Researcher: A phenylalanine sits among leucines and isoleucines at this site on YbaQ, a putative bacterial helix-turn-helix regulator. The binder is an 89-residue miniprotein.

Target: MSETDTRVSHPGLILKASFMDPLGISINRLARLIHVPPNRISAIVNGKRAITADTALRLERFFGIAAKNWMHLQADYDLDVERRESWLKIAASITPGNKKA

Starting binder: MSKKEKLEEAKKKRLEAAKLLLKYAKKRYGNEKVLEIAEKVFEAGEEGDYEKWLKALEELEKEDDDKGFFYDAFKFLFEKYFELKKELQ

Backbone model:
Amino acid sequence: MSETDTRVSHPGLILKASFMDPLGISINRLARLIHVPPNRISAIVNGKRAITADTALRLERFFGIAAKNWMHLQADYDLDVERRESWLKIAASITPGNKKA
Amino acid sequence: MSKKEKLEEAKKKRLEAAKLLLKYAKKRYGNEKVLEIAEKVFEAGEEGDYEKWLKALEELEKEDDDKGFFYDAFKFLFEKYFELKKELQ
């Protein structure tokens, strides 16, 4: 992440840079170790696929990082993307529930 | 490469990982106390000071409002390094 970049990172970047790289674990090796197809890991680390609950539990077992934390990282990313892409349209189309029509 | 050189290279990779995690945390979270303590854990790891690192890590465990994510992550990144460093003394 650059210092000027305000975007939330895809959790796959964090998986790759903060957990796999320090251990020298490749995409193929991690996939074998946690019993998932290699292209699932590849898609996740390249930001093309979400970390699901199933994957989060496997990552918890392997790395010791609670599955909830992987899910929180994913939720933060999903919200950041959706807010950037859709917030203006969403806000324009919906009256807040505490306002009178 | 010597055993010490391999250990210092592994430390360097872990510092890079921890720095990226801190940058992510600063942009994502508004809990400045947790971030402040996480920075102390990073600094102690950078200095290679085990006692300072352990004290900061224990403090982080008490304050981490994401159910221990920063605690778990910084422990993961540095624990093995300090174990090996201690064995080389």

How do they meet?

Modeller: All structures and binding effects here are computed, with no experimental test behind them. From the binder's fourth helix, Ala73 and Phe76 cover that phenylalanine, the target's Phe19, while Phe69 lies against the target's Ile65, Asn69 and Leu73. From its first helix, Ala17 hydrogen-bonds through the backbone to the target's Ser18, Tyr24 meets a nonpolar patch, and Arg28 pairs with the target's Asp76.

Researcher: Each step edits the incumbent, the best binder so far. What does K13R+K23R+L77E do?

Modeller: The modelled interaction gets weaker, and the binder has no reliable placement. The first-helix lysines had little or no contact, but Leu77 rested on the target's Pro22. A charge beside that nonpolar ring may be the cost.

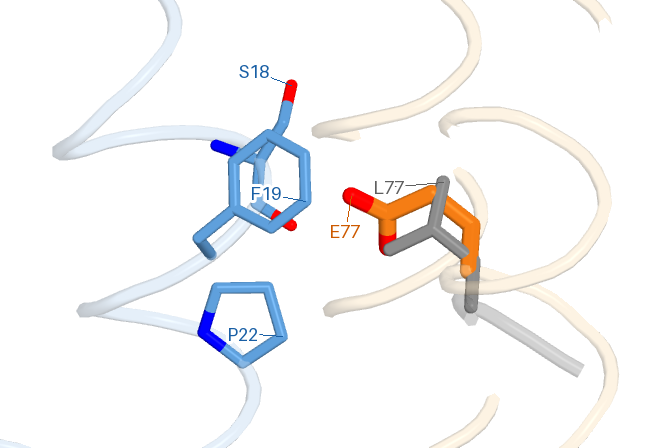
L77E near the target's Ser18, Phe19 and Pro22, with the old side chain gray, the new one orange and target residues blue. Throughout, dashed lines are the polar contacts of just the one model drawn; the text goes by what most predictions agree on, which may be fewer bonds.

Researcher: And Y24N+F69N?

Modeller: That is expected to reduce affinity, and the pose becomes uncertain. The binder's Tyr24 covered the target's Val8, Ile14 and Leu73, the last shared with binder Phe69. Small polar asparagines probably cannot replace those rings.

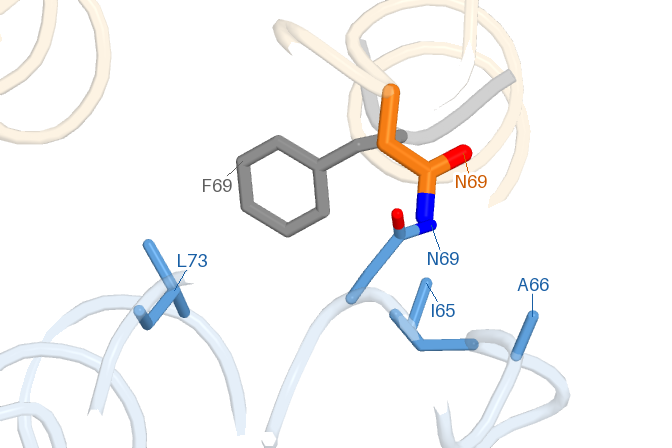
F69N, overlaid on the earlier pose, near the target's Ile65, Asn69 and Leu73.

Researcher: What about F69N+D72Y?

Modeller: Predicted binding weakens, with no dependable pose. The binder's Phe69 and Asp72 both touched the target's Ile65. Losing the phenylalanine is a plausible cause, though the tyrosine may contribute.

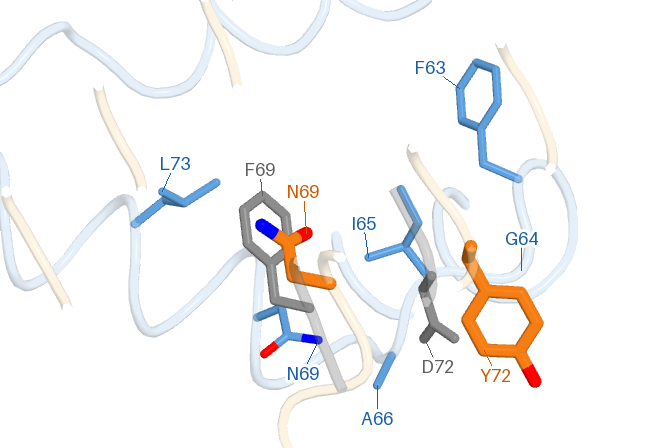
F69N+D72Y near the target's Ile65, Asn69 and Leu73.

Researcher: How does R14Q+K27D fare?

Modeller: Expected affinity falls, and no clear arrangement emerges. In the first helix, Arg14 only grazed the target's Pro22 and Leu23, and Lys27 its Ser2, Asp5 and Thr6. Such faint contacts explain little, although a new aspartate might repel Asp5.

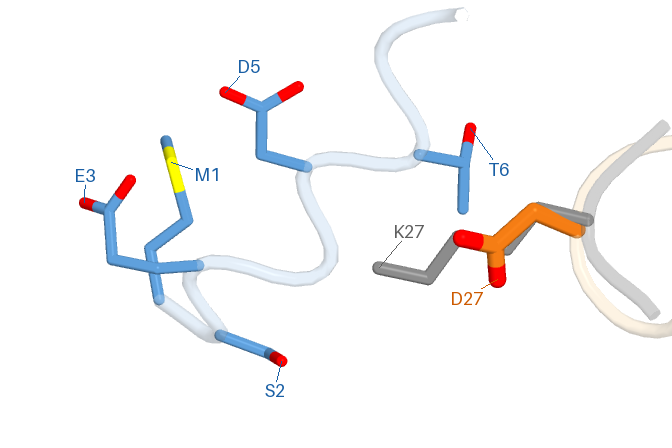
K27D near the target's Ser2, Asp5 and Thr6.

Researcher: And L20Y+D72E?

Modeller: The modelled interaction gets much stronger, making this the incumbent. The binder's Leu20 merely brushed the target's Ala17; Tyr20 packs against its Leu13, Ile14 and Ala17 and hydrogen-bonds to its Ser9. Binder Glu72, a carbon longer than aspartate, still touches the target's Ile65 and adds hydrogen bonds to its Asn69 and the Ala66 backbone. Extra reach plausibly helps at both positions.

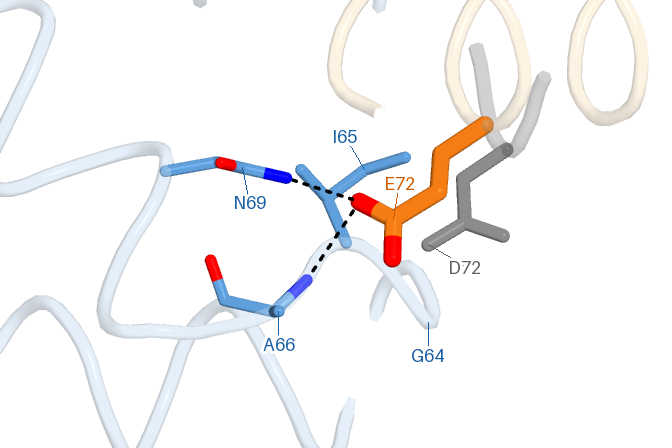
D72E beside the target's Ile65, Ala66 and Asn69.

Researcher: What happens with K67V+A73M?

Modeller: A large drop in affinity is predicted. The binder's Lys67 had a backbone hydrogen bond to the target's Asn69, which Val67 lacks. Met73 reaches the target's Ile65 as well as Phe19, but binder Phe69 loses both, and the backbone bond to the target's Ser18 disappears. Methionine may crowd a space suited to alanine.

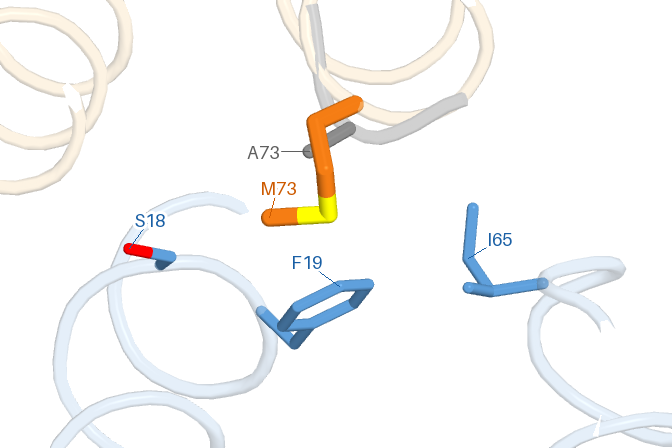
A73M near the target's Ser18, Phe19 and Ile65.

Researcher: And E72A+F76I?

Modeller: The modelled interaction gets far weaker. Binder Ala72 still touches the target's Ile65 but cannot make glutamate's hydrogen bonds. Ile76 keeps the target's Phe19, Leu23 and Phe63 and adds Ile65, so the missing bonds are the more visible suspect, though the aromatic ring could matter too.

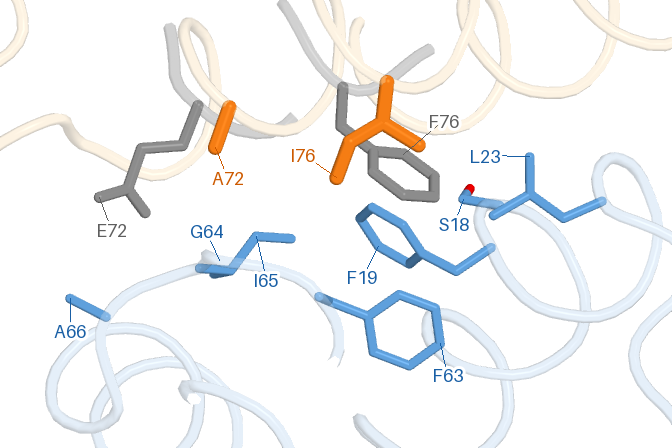
E72A+F76I near the target's Phe19, Leu23, Phe63, Ile65 and Ala66.

Researcher: What of R14E+E72Q?

Modeller: It is expected to reduce affinity. Binder Gln72 preserves glutamate's contacts, Glu14 skims only the target's Pro22, and binder Leu21 leaves the target's Ser18. Those modest shifts give no clear explanation; the altered charges may matter.

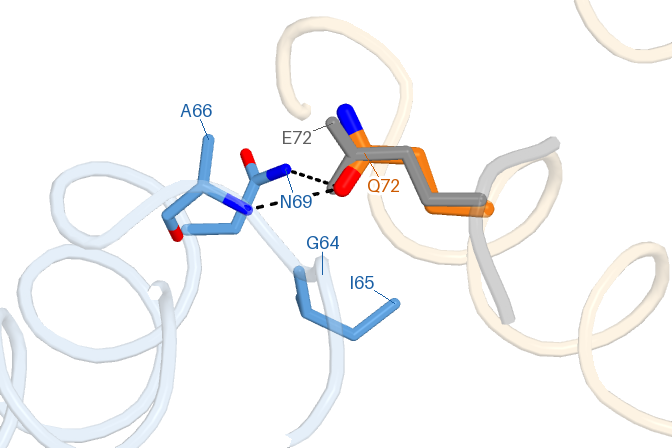
E72Q beside the target's Ile65, Ala66 and Asn69.

Researcher: And A17K+F76V?

Modeller: Predicted binding is much weaker, without a trustworthy pose. The binder's Ala17 sat close against the target's Ser18 and Pro22, where lysine probably lacks room. Valine may also underfill the nonpolar patch that binder Phe76 covered.

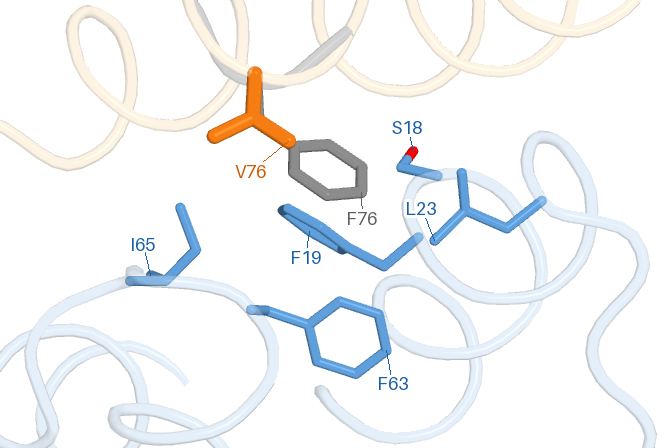
F76V, overlaid on the earlier pose, near the target's Phe19, Leu23 and Phe63.

Researcher: How about K13H+Y20H+L77F?

Modeller: The modelled interaction weakens. Binder His13 firms up a faint contact with the target's Pro22, while Phe77 shifts from Pro22 to Ser18. His20 keeps only the target's Ala17, giving up Leu13, Ile14 and the Ser9 bond. Other contacts rearrange too, but the smaller, more polar ring is a likely cost.

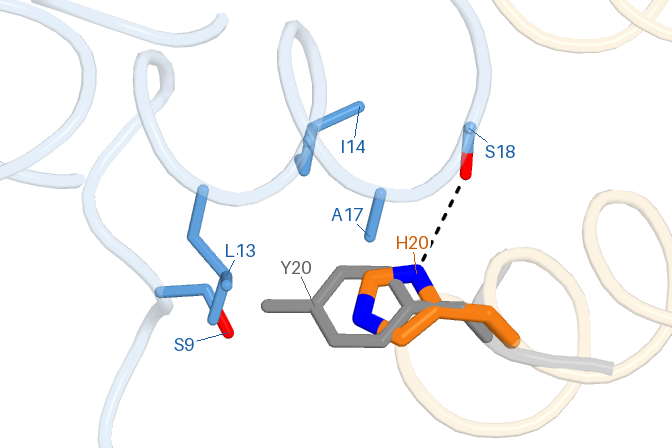
Y20H near the target's Ser9, Leu13, Ile14 and Ala17.

Researcher: And E72F+A73M?

Modeller: Expected affinity falls sharply, and the binder's position is unresolved. Phenylalanine cannot supply binder Glu72's hydrogen bonds, and methionine again puts bulk where alanine met the target's Phe19. Either could be responsible.

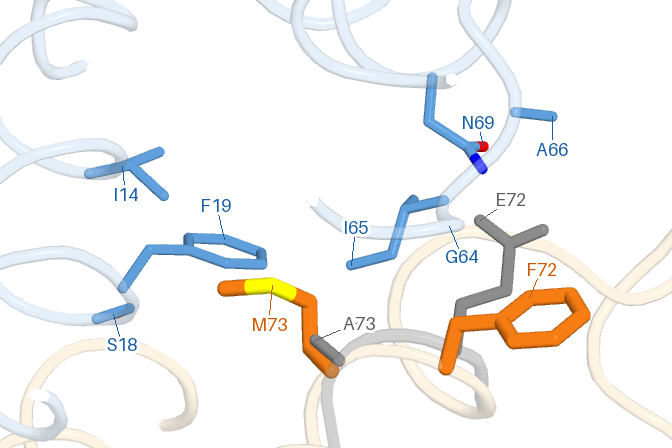
E72F+A73M near the target's Phe19, Ile65, Ala66 and Asn69.

Researcher: What does R14F+A17G+D66S do?

Modeller: It is expected to enhance affinity and becomes the incumbent. Binder Phe14 packs against the target's Pro22 and Leu23, nonpolar side chains that arginine only skimmed. Gly17 gives up alanine's packing but keeps the backbone bond to the target's Ser18. Position 66 has no steady contact before or after. Elsewhere, binder Phe69 gains the target's Ile14, and binder Ala73 loses Phe19. The new ring plausibly helps, but its effect is not isolated.

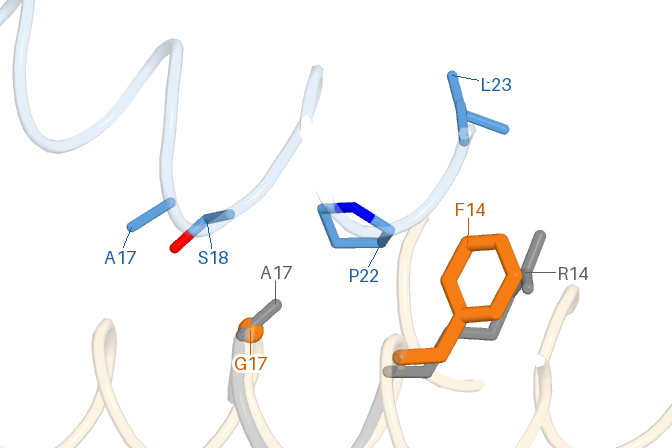
R14F+A17G near the target's Ser18, Pro22 and Leu23.

Researcher: And E47N+G68L?

Modeller: The modelled interaction gets stronger, so both edits carry forward. Binder position 47, in the second helix, makes no lasting contact, and Leu68, like glycine, only brushes the target's Asn69. Binder Ala73 regains the target's Phe19. The edited residues' contacts don't explain the gain; leucine may steady the fourth helix.

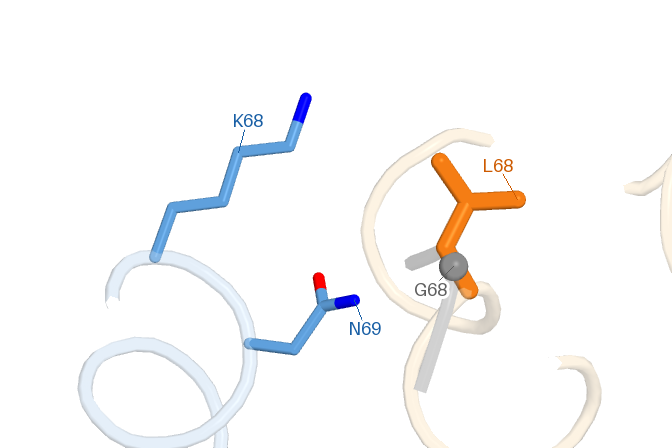
G68L near the target's Lys68 and Asn69.

Researcher: What about F14Q+E72Y+K80Q?

Modeller: Predicted affinity drops steeply. Binder Gln14 loses the target's Pro22 and Leu23, and Tyr72 keeps Ile65 without glutamate's hydrogen bonds. Gln80's new, faint touch on the target's Leu23 and some added packing nearby apparently cannot compensate.

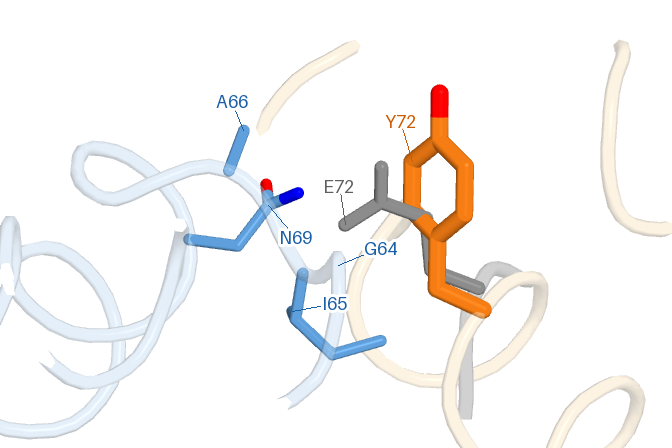
E72Y beside the target's Ile65, Ala66 and Asn69.

Researcher: And R28Y+G30S?

Modeller: The modelled interaction gets weaker. Binder Tyr28 packs against the target's Val8, Leu73 and Asp76, and binder Tyr24 gains a hydrogen bond to the target's Ser9 backbone, but arginine's salt bridge to Asp76 is gone. That charge pair may be worth more. Binder position 30 makes no steady contact, though replacing a loop glycine could strain the turn.

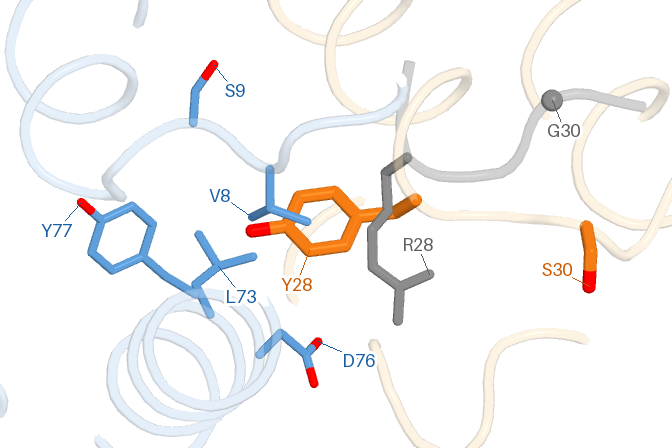
R28Y+G30S near the target's Val8, Leu73 and Asp76.

Researcher: How does F14Y+F76S fare?

Modeller: It is expected to reduce affinity greatly, and no convincing pose remains. Both binder phenylalanines touched the target's Leu23, and Phe76 also covered Phe19. Shrinking that ring to a polar serine seems more disruptive than adding a hydroxyl at position 14.

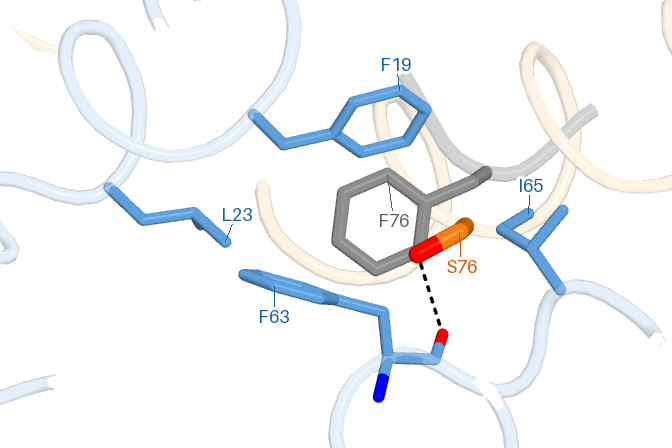
F76S near the target's Phe19, Leu23 and Phe63.

Researcher: And K26L+K27G?

Modeller: Modelled binding becomes far weaker, with the placement in doubt. The binder's Lys26 had no stable contact and Lys27 just grazed the target's Thr6, so contacts don't account for it. Glycine might loosen the first helix.

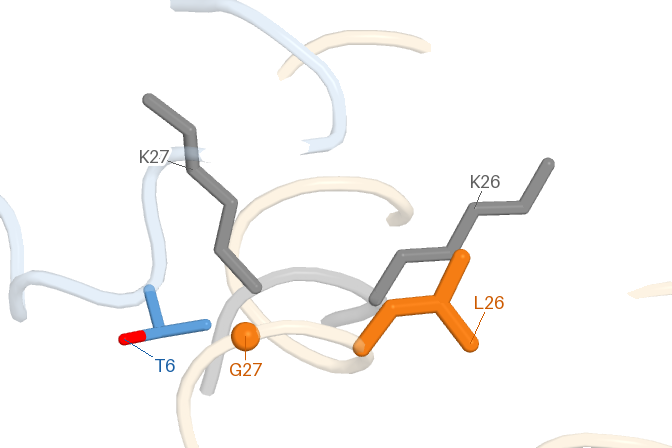
K26L+K27G near the target's Thr6.

Researcher: Which design comes out best overall?

Modeller: The one combining L20Y+D72E, R14F+A17G+D66S and E47N+G68L. It is predicted to bind far more strongly than the start, with a confidently modelled interface.

Final binder: MSKKEKLEEAKKKFLEGAKYLLKYAKKRYGNEKVLEIAEKVFEAGENGDYEKWLKALEELEKEDDSKLFFYEAFKFLFEKYFELKKELQ

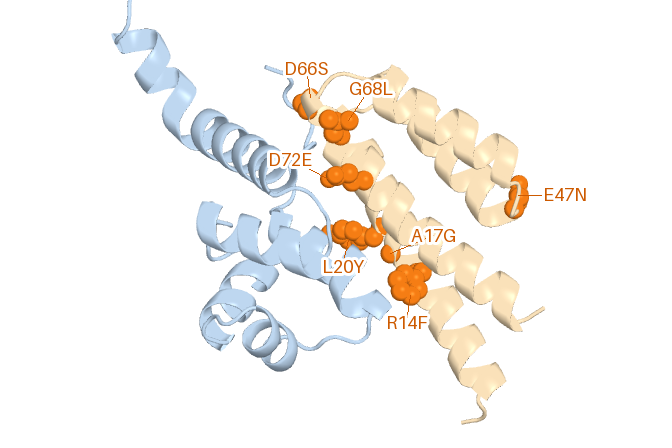
The whole final complex, with the target pale blue, the binder pale orange and side chains that differ from the start as orange spheres.

Researcher: So what does this target want from a binder?

Modeller: The predictions favor aromatic rings over its nonpolar surface, though edits always came in groups, so individual credit is inferred. Binder Phe14 covers the target's Pro22 and Leu23, and Phe76 its Phe19 and Leu23. Tyr20 packs against the target's Leu13, Ile14 and Ala17, although its Ser9 bond is absent from the final model. Tyr24 covers the target's Val8, Ile14 and Leu73, and Phe69 spans a patch including its Phe19, Ile65 and Trp70.

They also favor polar anchors: binder Glu72 for the target's Asn69 and Ala66 backbone, and Arg28 for its Asp76. Small residues suit binder positions 17 and 73, where the helices come close to the target. The models argue against bulk there, smaller or more polar replacements for the rings, a negative charge at binder position 77, and trading either anchor for nonpolar contact.